# Substitutions in a nanobody against a helix-turn-helix DNA-binding domain protein

The starting design is a 123-residue nanobody (VHH) that sits against a mostly helical face of its target, a helix-turn-helix DNA-binding domain protein. All structures and outcomes here are computed, with no affinity measurements behind them. Numbering is sequential along each chain, not an antibody scheme.

Target: MSDNQATDGPRFPHVHVELVGQDGNAMSIIGRVAAALRGGGADTREVNQFVNEAMSGDYDNVIATACRWVEVS

Starting nanobody: QVQLQESGGGLVQAGGSLRLSCAASGRTSSILAMGWFRQAPGKEREFVTAITLSGGSTNYADSVKGRFTISRDNAKNTAYLQMNSLKPEDTAVYYCAGLDVDRYRGGEGKFYWGQGTQVTVSS

The predicted pose of the binder on its target:
């Protein structure tokens, strides 16, 4: 939960991505979420923003970024 | 479709340096990131490093941080991996990988892979 948000939840709350039981490497997760964002209406700029945010840290950052952008299960 | 061609591998003494290149050709406009994985004999393929093509964000496996540097030349659709302070445990086949979001069906990412280039670090 963000302390400075006007609403709770991810940027694209209608986009759902299953990560449990899937390929666990960071690049596979980034690709899976980026594709879901594209299919859920994110434009190219938004998809690139997600990828850059996710890539900017370690594996925990990839998961945290995914949760900020989409509904993760 | 996208083709990835690696180059720059070889035999080097411990402490030495090598520079790998990976050139992408074909329908490259939907590639979001490029990077390398490596596979040593008897081990699973492991992530080494990647760079995003739009923002230049980089990520490195802990085992290579401070020794390896990834960069890109978007005009040539090419990524470069500078490997310094090489150790015998860096010995592996290095595979270039490309993340292409338009290739996904059903939301799962799929990498394009190069053919691999051998890096051998002698003690």
């Amino acid at each position: 939960m963000s302390d400075n948000q006007a609403t709770d939840g991810p940027r694209f709350p209608h986009v759902h991505v299953e990560l449990v039981g899937q390929d666990g490497n960071a690049m596979s997760i980034i690709g899976r979420v980026a594709a879901a964002l594209r299919g859920g209406g994110a434009d190219t700029r938004e998809v690139n923003q997600f990828v850059n945010e996710a890539m900017s840290g370690d594996y925990d950052n990839v998961i945290a970024t995914a949760c900020r952008w989409v509904e993760v299960s | 479709q996208v083709q990835l061609q690696e180059s720059g591998g070889g035999l080097v003494q411990a402490g030495g340096s090598l520079r790998l290149s990976c050139a992408a050709s074909g329908r490259t406009s939907s590639i979001l990131a490029m990077g390398w994985f490596r596979q040593a004999p008897g081990k699973e393929r492991e992530f080494v490093t990647a760079i995003t093509l739009s923002g230049g964000s980089t990520n490195y496996a802990d085992s290579v941080k401070g020794r390896f540097t990834i960069s890109r030349d978007n005009a040539k659709n090419t990524a470069y991996l500078q490997m310094n302070s090489l150790k015998p445990e860096d010995t592996a086949v290095y595979y270039c990988a490309g993340l292409d979001v338009d290739r996904y069906r059903g939301g799962e990412g799929k990498f394009y892979w190069g053919q691999g280039t051998q890096v051998t670090v002698s003690s």

The nanobody's Phe37, Phe47, Ala50 and Phe111 surround target Met27. In CDR2, Thr52, Gly55 and Ser57 hydrogen bond to target Asn52, while Asn59 bonds to the backbone of target Met55 and Gly57. CDR3 lies along the target helix from Ile30 to Arg38, with salt bridges from its Asp102 to target Arg38 and its Glu108 to target Arg32.

Each design is built on and compared with the reference, meaning the best design so far. Substitutions always refer to the nanobody.

## L53S, G55E, S57K and D102Y

Together these substitutions are predicted to stabilize the complex. In CDR2, Glu55 keeps glycine's backbone hydrogen bond to target Asn52 and adds packing there. Lys57 gives up serine's hydrogen bonds, but its longer chain lies across target Asn52, Met55 and Ser56. Position 53 has no steady contact before or after. In CDR3, Tyr102 replaces the salt bridge to target Arg38 with packing against it.

Broader packing may outweigh the lost polar bonds, though no single substitution can be credited. This design becomes the reference.

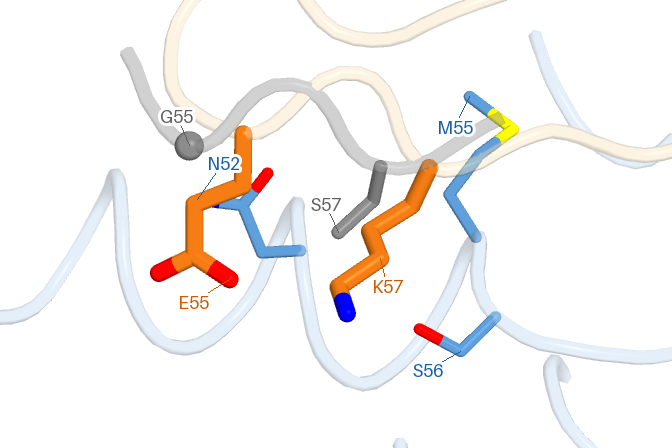
S57K and G55E near target Asn52, Met55 and Ser56, with old side chains gray, new ones orange and target residues blue. These views use one predicted model apiece and draw its polar contacts as dashes; the description keeps to bonds found in a majority of the models.

## L32F, T52R, Y102F and F111Y

The result is a large predicted loss, and no reliable pose emerges. In the reference, CDR1's Leu32 only grazes the target, while Thr52 packs on target Val51, Asn52 and Met55 and hydrogen bonds to Asn52. Arginine may be too long for that spot. The CDR3 substitutions remove a hydroxyl beside target Arg38 and add one beside target Met27 and Ser28. Their separate effects are unknown.

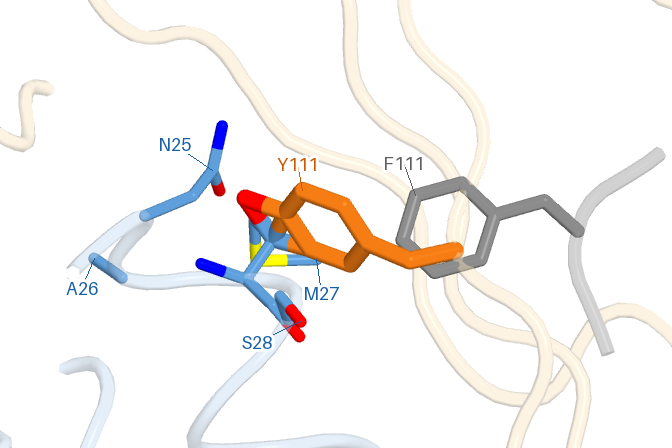
F111Y with target Asn25, Ala26, Met27 and Ser28.

## L32F, T52V, Y102W and G109K

This set is predicted to destabilize the complex severely, leaving its geometry uncertain. Valine matches the shape of Thr52 but lacks the hydroxyl, so it cannot offer a side-chain hydrogen bond to target Asn52. Lys109 puts a positive charge where CDR3's glycine skims target Gly31, Arg32 and Ala35. Either could hurt, as could the larger rings at 32 and 102.

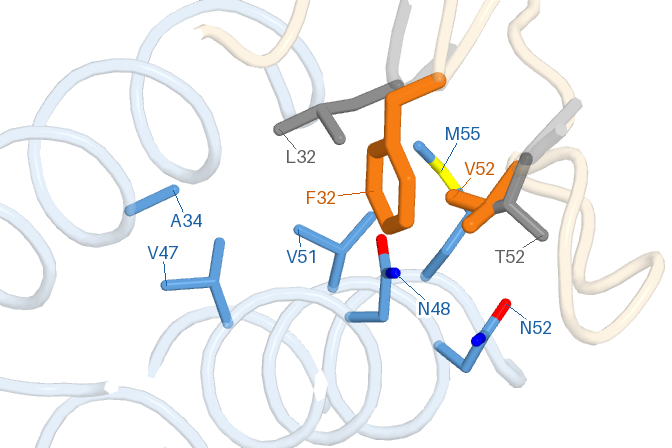
T52V and L32F laid onto the earlier pose, with target Ala34, Val47, Asn48, Val51, Asn52 and Met55.

## L32I, T52K, G107F and F111Y

A large predicted loss follows, with no trustworthy pose. Lys52 replaces the compact threonine at target Asn52, and Phe107 adds a ring where CDR3 passes near target Arg32 and Ala35. Arginine, valine and lysine at 52 all accompany large losses, which suggests that threonine's size and hydroxyl both matter. However, each of those designs also replaces Leu32.

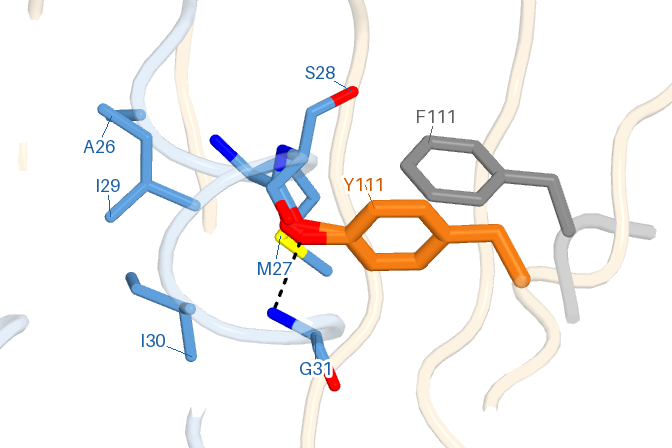
F111Y beside the target stretch from Ala26 to Gly31.

## K110I

This CDR3 substitution gives a predicted gain. Neither lysine nor isoleucine touches the target steadily, and nanobody Leu99 loses its packing on target Ile30, so the contacts do not explain the result. A branched, uncharged residue might favor a useful loop shape. Ile110 joins the reference.

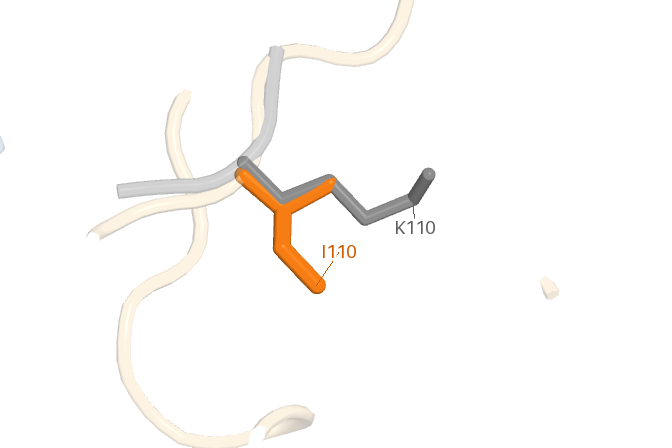
K110I, with no target residue close enough to be drawn.

## T58R

Arginine at this CDR2 position is predicted to destabilize the complex. Thr58 brushes target Met55, Ser56 and Gly57, whereas Arg58 brushes only Met55. Its neighbor Lys57 loses packing on target Met55, and nanobody Glu108 comes close to the like-charged target Asp23. These costs may outweigh new packing by Leu32 on target Val51 and Ser54 on target Asn48. The reference keeps Thr58.

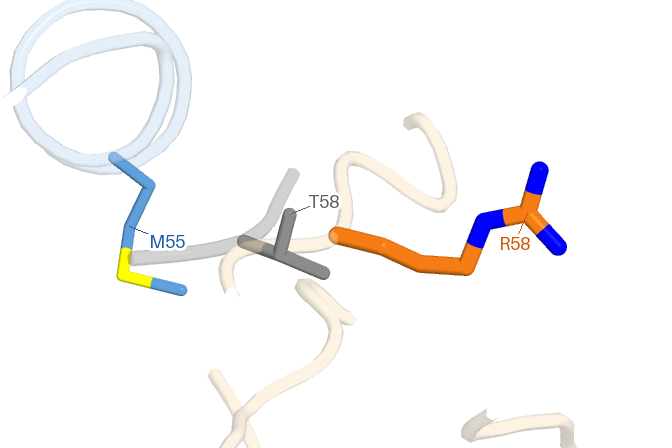
T58R beside target Met55.

## V101Y, Y102T, E108Q and G109L

These CDR3 substitutions bring a large predicted loss and no dependable pose. In the reference, Val101 packs on target Ala34 and Ala35 and makes a backbone hydrogen bond to target Arg38, while Tyr102 packs on target Arg38 and Val47. Glu108 and Gly109 touch only lightly. Tyr101 and Leu109 may crowd the helix, and Thr102 offers far less surface than a ring.

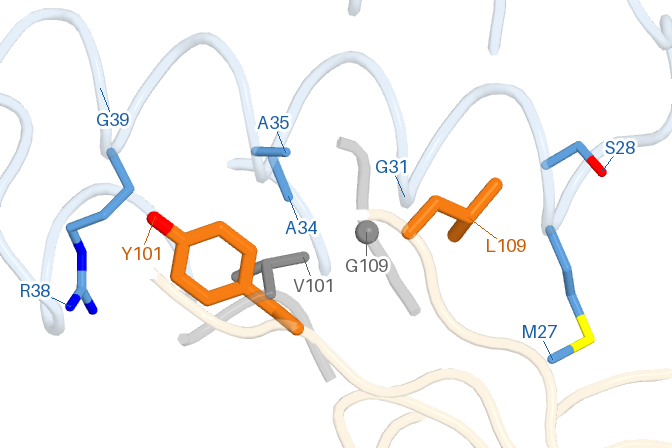
V101Y and G109L along the target helix, including Gly31, Ala34, Ala35 and Arg38.

## L32W, E55D, N59S and L99D

The complex is predicted to be much less stable, and the nanobody cannot be placed with confidence. Asp99 puts a charge where leucine packs on target Gly31, a probable burial penalty. Ser59 may be too short to reach the target backbone at Met55 and Gly57. The design also shortens the side chain at 55 and enlarges the one at 32, so the cause stays open.

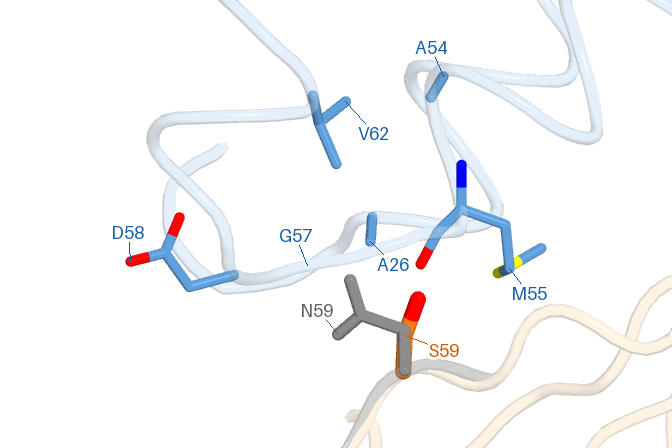
N59S laid onto the earlier pose, near target Met55, Gly57 and Asp58.

## A33L

This CDR1 substitution yields a predicted loss. Alanine hardly reaches target Met27 and Met55, while leucine packs on both and on target Ile30 and Val51. That looks like a good hydrophobic match, but nanobody Ala50 loses its packing on target Met55, and Asn59 loses its hydrogen bond to that residue's backbone. In these surroundings, leucine seems to fill space at its neighbors' expense. The reference is unchanged.

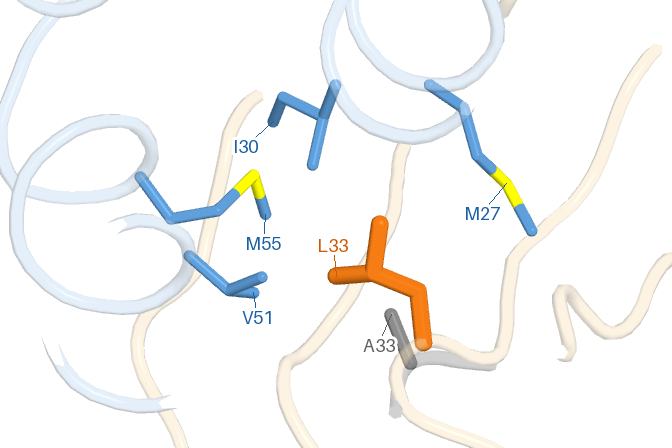
A33L among target Met27, Ile30, Val51 and Met55.

## M34L, G98S, L99Q and Y102W

Here the predicted loss is large, with no credible pose to inspect. The reference's Met34 and Gly98 only graze target Met27, so replacing them may act through the nanobody's own structure. Gln99 brings a polar amide to leucine's contact with target Gly31, and Trp102 enlarges the ring against target Arg38 and Val47. None is tested separately.

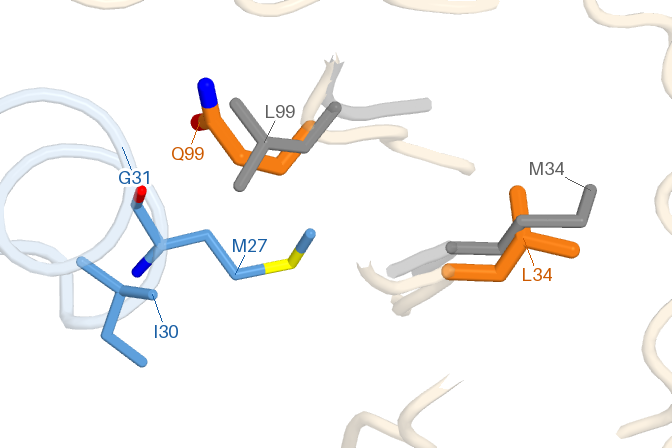
L99Q and M34L with target Met27, Ile30 and Gly31.

## L32I, G35F, N59H and Y102H

This combination is predicted to destabilize the complex strongly, and its pose is unresolved. Phe35 adds a ring where glycine leaves room near target Met27. Histidine can hydrogen bond, but it may not reproduce Asn59's fit to the target backbone, or Tyr102's packing on target Arg38 and Val47.

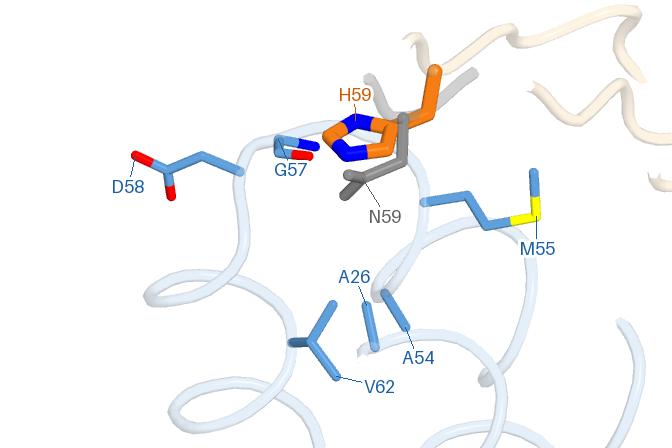
N59H near target Met55, Gly57, Asp58 and Val62.

## E55R

This charge reversal in CDR2 causes a large predicted loss by itself. Arg55 still packs on target Asn52, but the backbone hydrogen bond is gone, and nanobody Phe37 no longer packs on target Asn25. Both glycine and glutamate support that bond, so it does not require a negative charge. Arginine may instead disturb how the loop sits, perhaps through repulsion from nanobody Lys57.

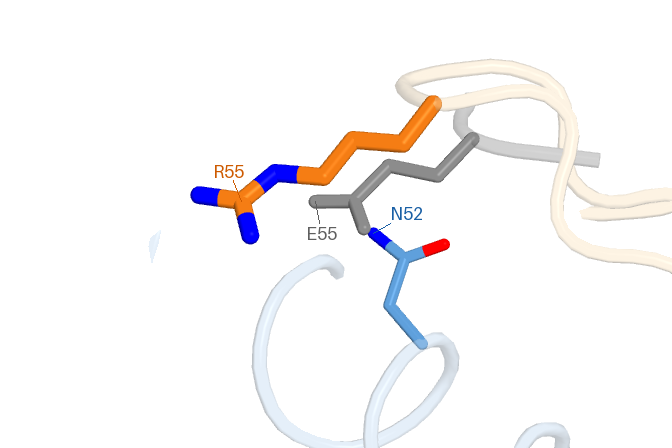
E55R beside target Asn52.

## G35L, T58V, L99F and G107L

The outcome is a large predicted loss, although new contacts form. Leu35 packs on target Met27 and Leu107 on target Ser28 and Arg32. Phe99 extends leucine's contact with target Gly31 to Ile30, Ala34 and Val51, while Val58 remains peripheral.

Meanwhile, the nanobody's Phe37, Lys57 and Val101 lose their packing on target Asn25, Met55 and Ala35, respectively. The added bulk may prop the surfaces apart.

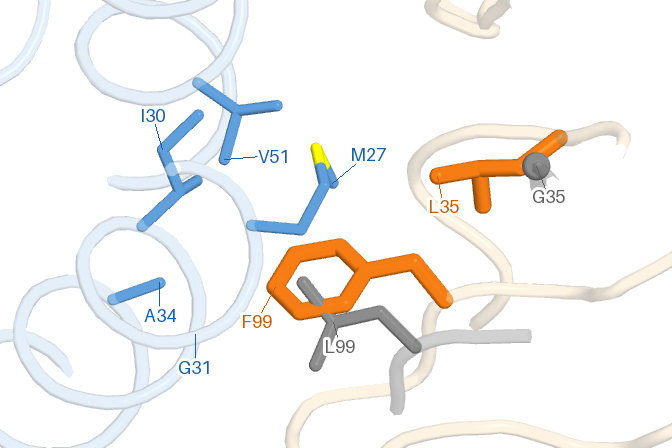
L99F and G35L with target Met27, Ile30, Gly31, Ala34 and Val51.

## A33L and T58R

Pairing these substitutions is predicted to destabilize the complex, as each does alone. Leu33 again packs on target Met27, Ile30, Val51 and Met55, and again Ala50's packing and Asn59's backbone-directed bond to target Met55 disappear. Arg58 stays marginal and offers no apparent compensation.

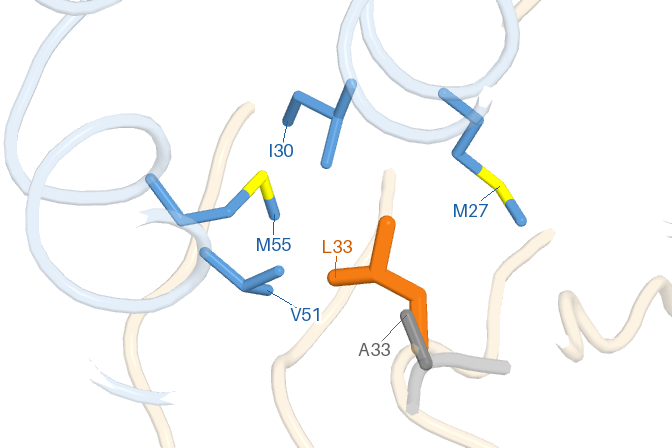
A33L against target Met27, Ile30, Val51 and Met55.

## S54Y

Tyrosine at this CDR2 position produces a large predicted loss. Ser54 hydrogen bonds to target Asn52, whereas Tyr54 packs on target Asn48 and the pose shifts. The nanobody's Phe47, Thr52 and Glu55 lose their packing on target Met27, Val51 and Asn52, respectively. The site appears to suit a small polar residue, with a ring pushing the nanobody out of register.

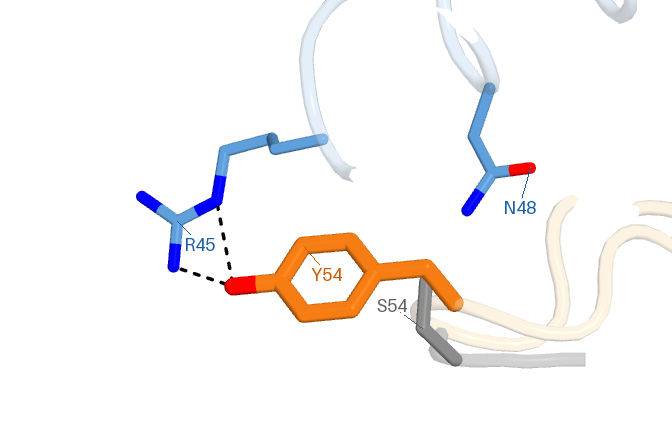
S54Y with target Arg45 and Asn48, the old binder laid onto the new pose.

## N59Y, G98S, L99A and R103S

These substitutions are predicted to destabilize the complex sharply, and no convincing pose remains. Tyr59 removes the amide that bonds to the backbone of target Met55 and Gly57, and Ala99 shortens the side chain resting on target Gly31. Gly98 and Arg103 have little or no target contact in the reference. Every replacement at 59 or 99 accompanies a large loss, though always alongside other substitutions.

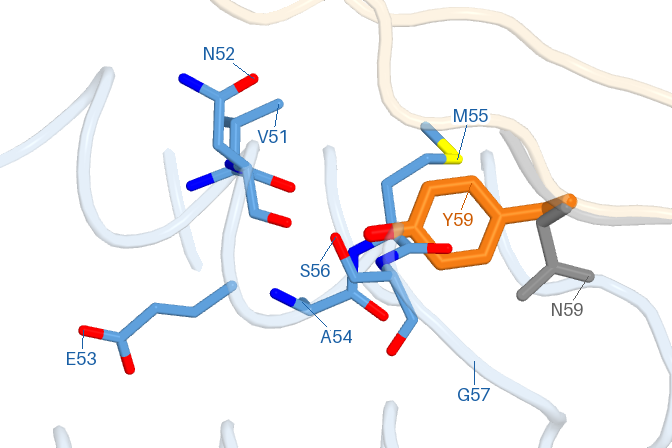
N59Y laid onto the earlier pose, beside the target stretch from Val51 to Gly57.

## I31S and A33L

This CDR1 pair is predicted to stabilize the complex. Position 31 has no steady target contact as either residue. Leu33 packs on target Met27, Ile30 and Met55, this time without Val51. Nanobody Ala50 and Asn59 lose the same target Met55 interactions as before, and Thr52 leaves target Val51. In return, Asn59 bonds to the backbone of target Asp58, Ser54 bonds to target Asn48, and Leu99 packs on target Met27.

Since A33L alone gives a predicted loss, I31S makes the difference, perhaps by letting CDR1 settle around the leucine. I31S is not tested alone. Both substitutions are carried forward.

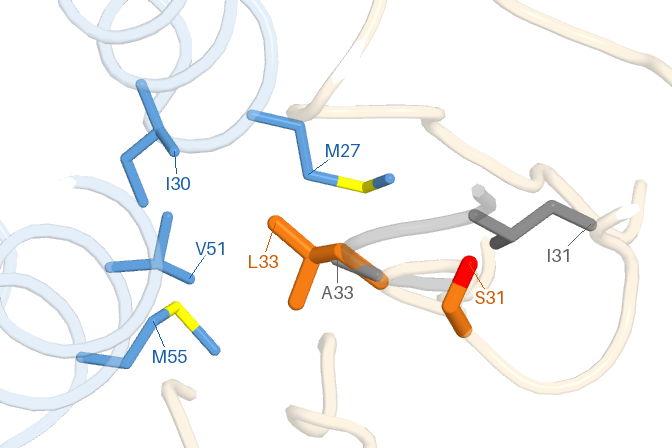
A33L and I31S with target Met27, Ile30, Val51 and Met55.

## The resulting complex

That last design is the best overall, with a confidently modelled interface and a large predicted gain over the start. It carries I31S, A33L, L53S, G55E, S57K, D102Y and K110I.

Final nanobody: QVQLQESGGGLVQAGGSLRLSCAASGRTSSSLLMGWFRQAPGKEREFVTAITSSEGKTNYADSVKGRFTISRDNAKNTAYLQMNSLKPEDTAVYYCAGLDVYRYRGGEGIFYWGQGTQVTVSS

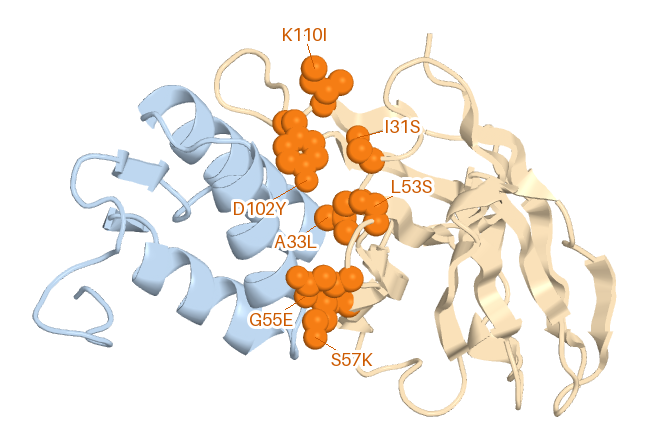
The whole final complex, with the target pale blue, the nanobody pale orange and side chains that differ from the start as orange spheres.

## What this target wants

The predictions favor a hydrophobic enclosure for target Met27, formed by the nanobody's Leu33, Phe37, Phe47, Ala50, Leu99 and Phe111, with Leu33 accompanied by Ser31. Target Asn48 and Asn52 suit small hydroxyl-bearing partners: Ser54 bonds to both, and Thr52 to Asn52. The longer Glu55 and Lys57 pack alongside, while Asn59's amide meets the backbone of target Gly57 and Asp58.

In CDR3, the favored arrangement has compact Val101 against target Ala34, Val47 and Val51. Tyr102 packs on target Thr44, Val47 and Asn48 and hydrogen bonds to Asn48, and Tyr104 covers target Ala35 and Arg38. Glu108 pairs with target Arg32, and Gly109 bonds backbone to backbone with target Gly31. Isoleucine is preferred to lysine at 110 despite making no steady contact.

The clearest things to avoid are tyrosine at 54 and arginine at 55, followed by arginine at 58. Replacing the nanobody's Leu32, Thr52, Asn59 or Leu99, or enlarging its glycines near the target, also looks risky, although that evidence comes only from combined substitutions. Added bulk is favored only when the surrounding contacts survive or are replaced.